Much of this site on a Streptomyces YbhB/YbcL family Raf kinase inhibitor-like protein consists of glycine-rich loops, with hydrophobic side chains scattered among charged ones. A partner, here an 82-residue minibinder, must cover that uneven surface while compensating any polar groups it takes away from water. All structures and binding effects described here are computed, and none is measured.

Target sequence: MTGIDLRSPAFADHGHLPRRHAGNGDNVSPPLSWSGIPREASELALLCESVDAPPGGRPLWLVTGIDPRRTGLEAGTGHPGSHVHRNGYGDNGWGGPIASPGEPHRYVFRLYALPAPVSIPHDVTADAAREVLDDQSVGHGTLVGQC

Starting binder: MKVKKVIAKVVKKKGNTYFAHAYVILENGEKKYYAGAKVDRNDDGTRLKIRFATGDVIEAEAKDFKSVDEAIEDAVRVILAR

This is the structural model for those sequences.
Amino acid sequence: MTGIDLRSPAFADHGHLPRRHAGNGDNVSPPLSWSGIPREASELALLCESVDAPPGGRPLWLVTGIDPRRTGLEAGTGHPGSHVHRNGYGDNGWGGPIASPGEPHRYVFRLYALPAPVSIPHDVTADAAREVLDDQSVGHGTLVGQC
Amino acid sequence: MKVKKVIAKVVKKKGNTYFAHAYVILENGEKKYYAGAKVDRNDDGTRLKIRFATGDVIEAEAKDFKSVDEAIEDAVRVILAR
């Protein structure tokens, strides 16, 4: 992969999110770390969306205007950029997935490097946000969690 | 394919807030995940505010349902019927 390497110190790719980061747990945004940001990036965008739910839902987490020199986020850094969007539950920032131990669902974190600022509506669907970010980015990384 | 049935499962209660998942059963018998839901019961217990991860919000009277699970199932049917 020639894109961004996106990781979390709290869970492995395709691993389980700790209860601390679940919505029915402590609802604390997960820590992230990354490398491979292209030099052209003027900002980053972070999107978390459900893999298993039907299209048309809202993001669990959408932040734009993240400083491209950052290499990660600490746990609980729910507002790492200049624009924090409304999550599916109607709050701003991280709206953690509801843990389902016997029947876990998948959630994908996407980090985008953008050569110019993007304009995304405050109340956007995850699909619409992803389409804009996919189209406008010069780098992209993913990380999948289960909850 | 048309939805035959809606199933909701409350997985956690914290005070007056319920956390749940909703699923749909299609006419061919296939179960599909619909969304997570957060339900807030008001102070006197008579009203439910049902917020789905989709962004949809349904308000309901608690007395109309045998359980929070049933209220969520009905809310999904209302959303899908539009």

The starting binder is the initial template and meets the target mainly through its strands. Each round makes one substitution in the template, which is replaced only when a variant is predicted to do better.

Round 1 tries K14→I, and predicted affinity is about unchanged. The lysine, on the binder's first strand, hydrogen-bonds to the backbone of target G25, whereas isoleucine only grazes target N24. That bond appears to be worth little.

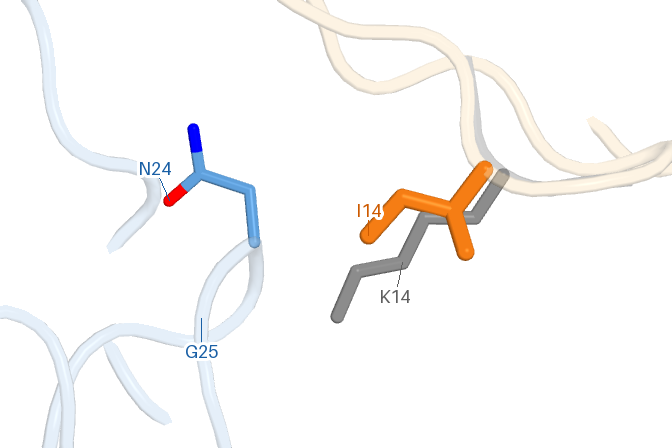
K14→I beside target N24 and G25, with the old side chain gray, the new one orange and target residues blue. Throughout, dashed lines are the polar contacts of just the one model drawn; some don't hold up in repeat predictions, and the text doesn't count them.

In round 2, R51→Y has a strongly negative predicted effect. The arginine on strand 4 hydrogen-bonds to the backbone of target Y89, and the tyrosine rests against that residue instead. Binder A53 gains a backbone bond to target R58, yet the exchange is costly, perhaps because a rigid ring fits poorly here.

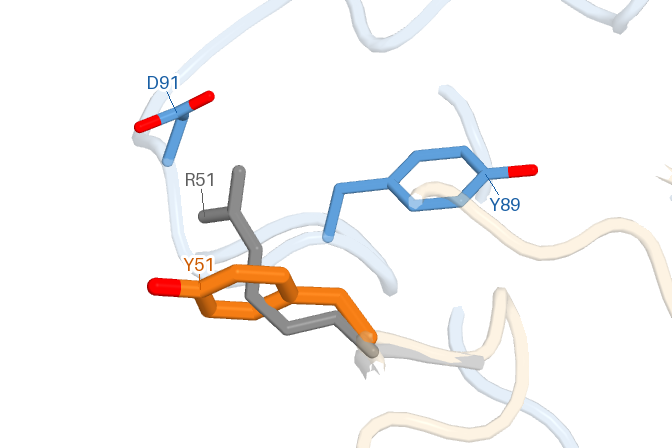
R51→Y with target Y89 and D91.

Predicted affinity falls sharply with Y23→F in round 3. This strand 2 tyrosine lies against target E103 and H105 and hydrogen-bonds to both, while phenylalanine keeps only the packing with H105. Since the two side chains differ by just a hydroxyl, its bonds are the likely source of the difference.

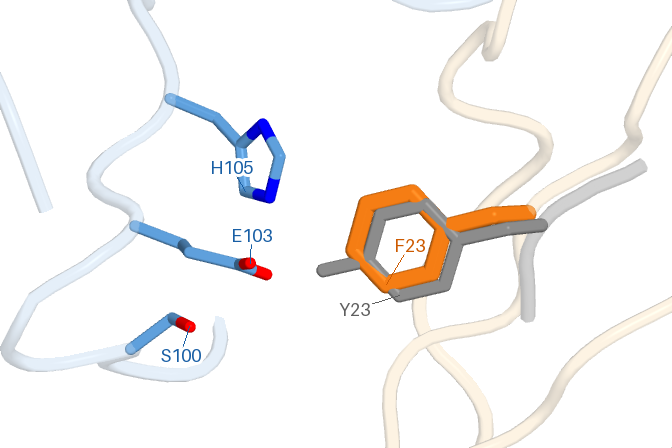
Y23→F with target S100, E103 and H105.

Round 4, K12→Y, is computed to be neutral. Tyrosine preserves the strand 1 lysine's contact with target N24 and removes a positive charge close to target R19. Elsewhere, binder H21 gains contact with target H105, and binder K14 loses its bond to target G25. Relieving the repulsion in this way brings no net benefit.

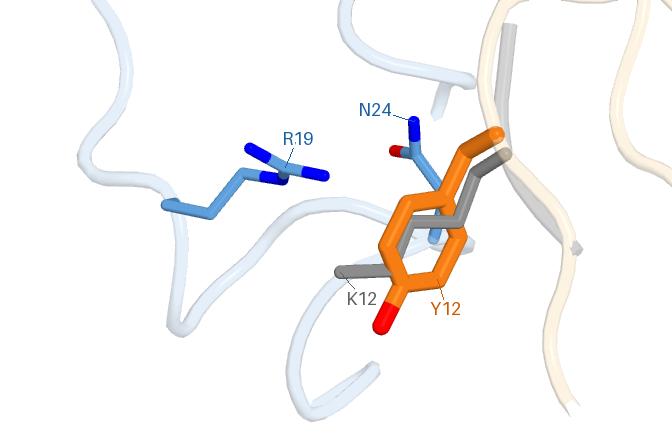
K12→Y with target R19 and N24.

A37→R, in round 5, is computed to be highly unfavorable. The alanine on strand 3 just reaches target Y89 and I98, and with arginine the complex can no longer be modelled reliably. A long, charged side chain may have no room beside these largely hydrophobic neighbors.

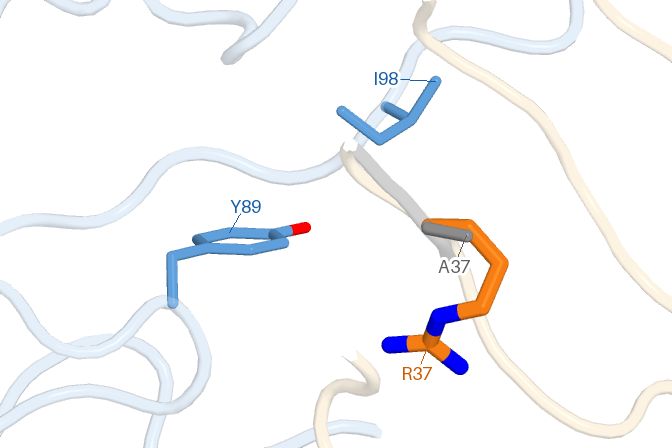
A37→R with target Y89 and I98.

The predicted effect of V11→Y in round 6 is strongly negative. The strand 1 valine makes only glancing contact with target N24, I98 and A99, and the tyrosine variant finds no dependable placement on the target. Crowding is plausible, since a residue with little contact may also have little space to grow.

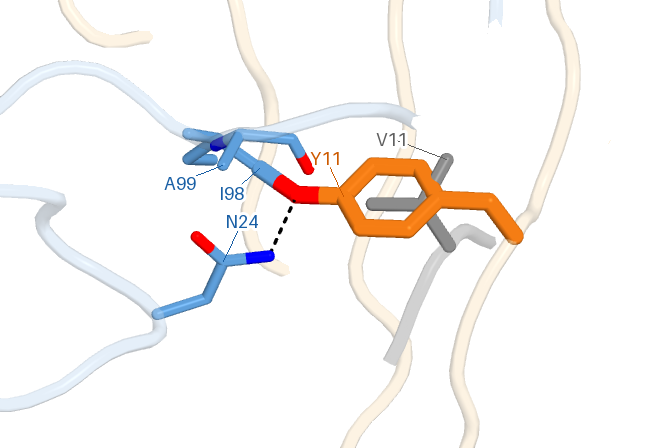
V11→Y with target N24, I98 and A99.

With A53→F in round 7, predicted affinity falls. The alanine sits in a binder loop against target Y89. Phenylalanine extends the contact to target G88 and makes a backbone bond to target R58, and binder R51 also settles against target Y89. However, the backbone bond between binder G55 and target G88 is lost, suggesting that the added contact displaces the loop.

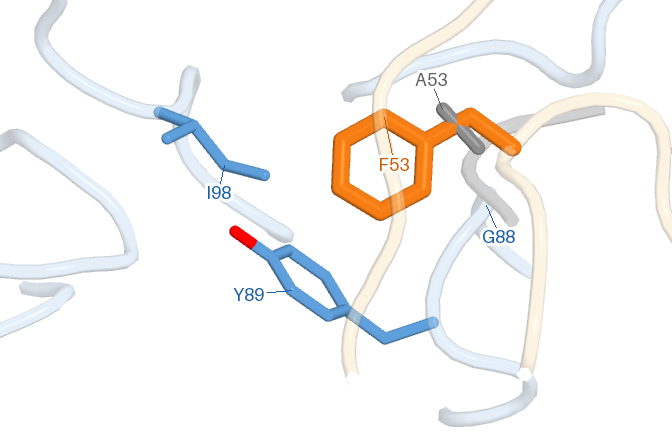
A53→F with target G88, Y89 and I98.

Round 8 tests A53→T, and the predicted effect is strongly negative. Threonine still touches target Y89 and gains the backbone bond to target R58, but again binder G55 loses its bond to target G88. Threonine is smaller than phenylalanine yet fares worse, so bulk alone does not explain the penalty.

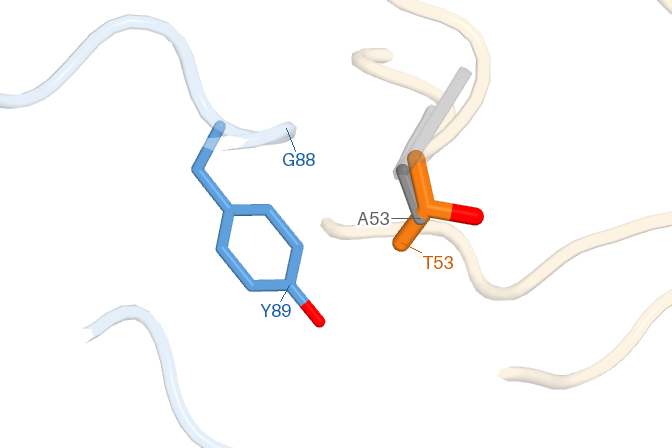
A53→T with target G88 and Y89.

For T54→N in round 9, predicted affinity rises. The loop threonine only skims target G56, G57, R58 and G88. Asparagine forms a backbone-to-backbone bond with target R58, and this time the pairing of binder G55 with target G88 survives. Because the new bond uses the main chain, the benefit may come from loop shape: asparagine accepts turn conformations that β-branched threonine resists. This variant becomes the template.

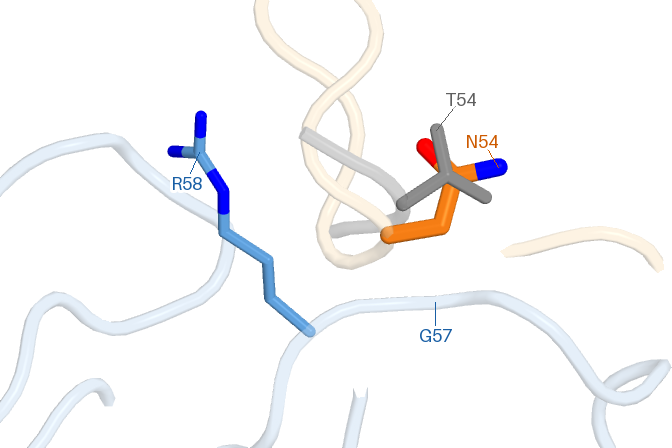
T54→N with target G57 and R58.

Round 10 brings Y34→S, which is computed to be very unfavorable. The strand 3 tyrosine only brushes the target's A53 and P54, yet serine leaves the binding geometry uncertain. Such light contacts do not explain the loss, though the ring may support the binder's own fold.

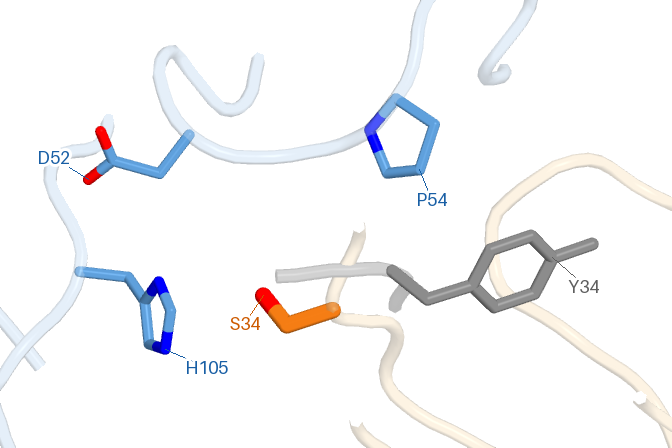
Y34→S with target D52, P54 and H105.

Predicted affinity drops steeply for A53→L in round 11. Leucine reaches target I98 as well as Y89, and binder R51 gains packing against target Y89. Meanwhile binder F19 loses contact with target G23, and binder G55 loses its bond to target G88. The extra hydrophobic contact seems to come at the expense of the surrounding fit.

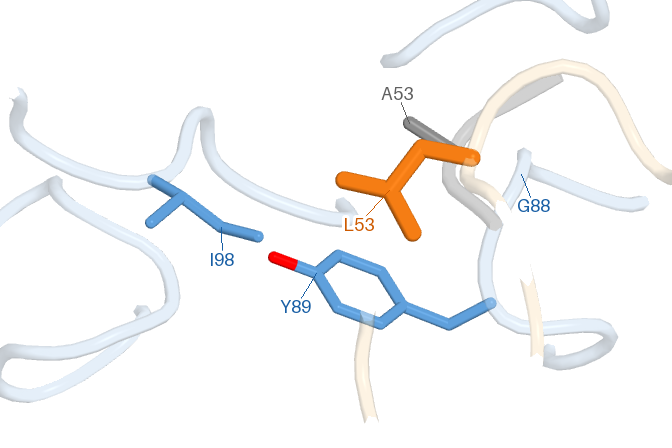
A53→L with target G88, Y89 and I98.

In round 12, F19→K has a large negative predicted effect. The strand 2 phenylalanine lies across target G23, N24 and I98, and the lysine variant yields no trustworthy complex. A flexible, charged chain is probably a poor replacement for a flat ring that shields this patch from water.

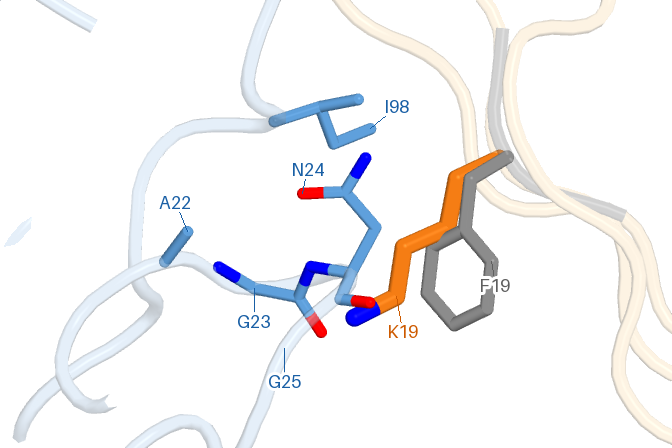
F19→K laid onto the earlier design's pose, with target A22, G23, N24, G25 and I98.

K14→R in round 13 leaves predicted affinity essentially level. In the current template the lysine hydrogen-bonds to the backbone of target N24 and G25, and arginine does the same. Together with the isoleucine result, this suggests a tolerant position.

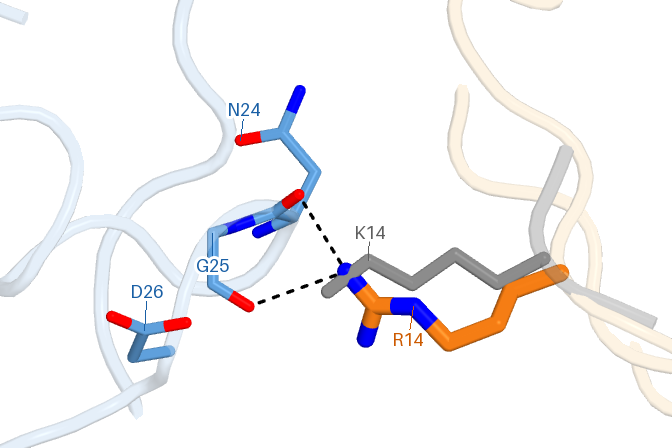
K14→R with target N24, G25 and D26.

Round 14, R51→L, has no appreciable predicted effect. Leucine gives up the hydrogen bond to the backbone of target Y89 and keeps only faint contact there. The bond thus looks dispensable, and the tyrosine penalty in round 2 more likely reflects the ring itself.

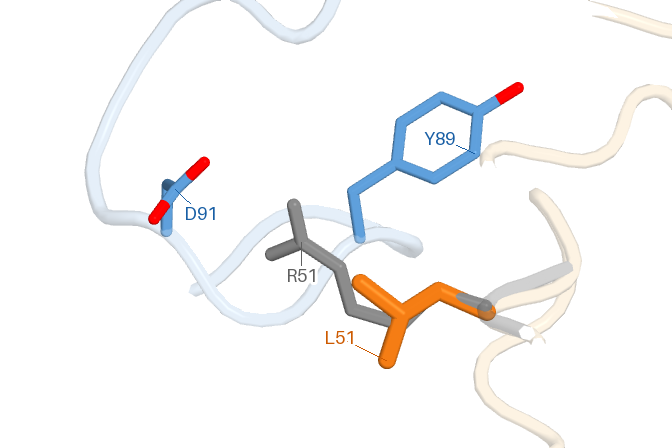
R51→L with target Y89 and D91.

A53→D is computed to be unfavorable in round 15. Aspartate retains the contact with target Y89, and binder K12 gains a bond to the backbone of target N24. The contacts do not account for the decline, although partly burying a carboxylate against an aromatic residue could be costly.

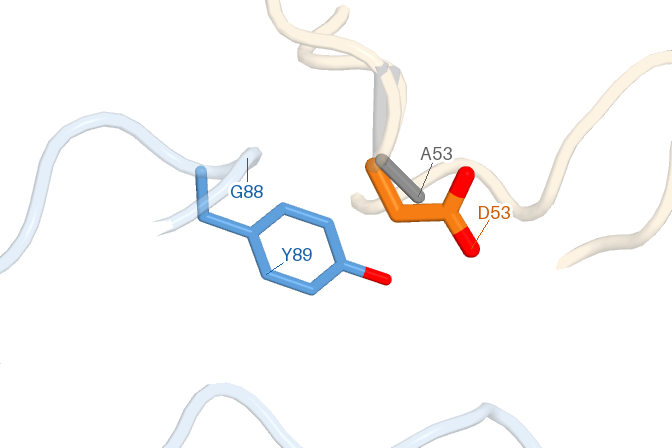
A53→D with target G88 and Y89.

In round 16, the predicted effect of K12→E is positive. The lysine lies against target N24 with its charge near target R19, whereas glutamate forms a salt bridge with R19 and a hydrogen bond to N24. Binder K14 now sits near target R19, a new like-charge pairing that does not cancel the gain. Since tyrosine here was neutral, the new polar bonds probably matter more than removal of the positive charge. This substitution is kept.

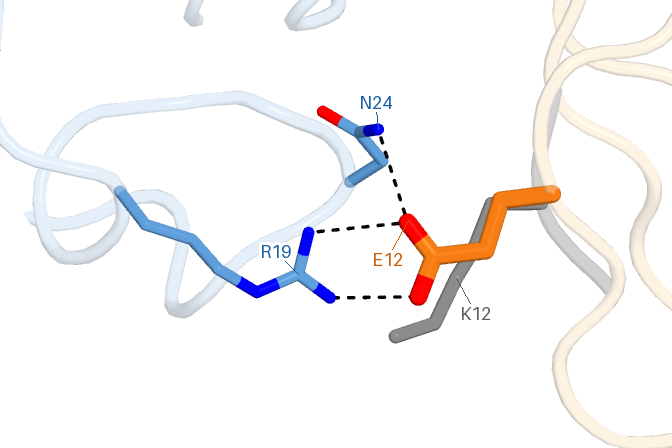
K12→E with target R19 and N24.

The best design overall is K12→E/T54→N, which is predicted to bind better than the starting binder and has a confidently modelled interface.

Final binder: MKVKKVIAKVVEKKGNTYFAHAYVILENGEKKYYAGAKVDRNDDGTRLKIRFANGDVIEAEAKDFKSVDEAIEDAVRVILAR

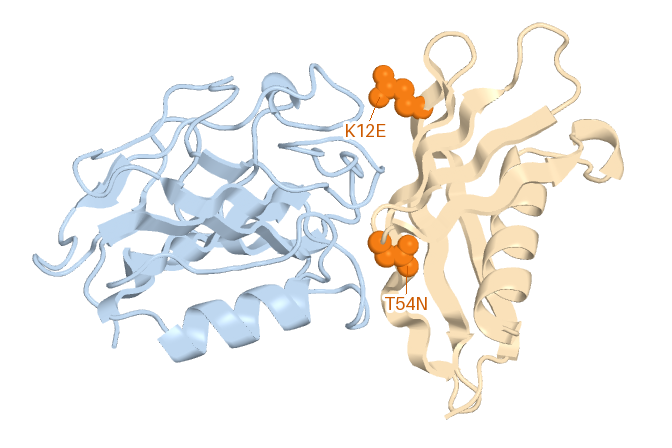
The final complex, with the target pale blue, the binder pale orange and the side chains that differ from the start as orange spheres.

For this target, the predictions favor an aromatic ring at binder position 19 over target N24 and I98, and a tyrosine at 23 whose hydroxyl reaches target E103 and H105. They also favor glutamate at 12 opposite target R19, and a binder loop of A53, N54 and G55 that pairs its backbone with both target R58 and G88. Binder H21, K31, Y33 and K38 add contacts, including a salt bridge from K31 to target E103, but their importance is untested.

Binder position 14 accepts isoleucine or arginine, and 51 accepts leucine but not tyrosine. The predictions argue against putting large side chains at binder V11 or A37, trimming binder Y34 or placing lysine at 19. They also favor leaving alanine at binder position 53, where every replacement tried lowers predicted affinity, even those that add contacts.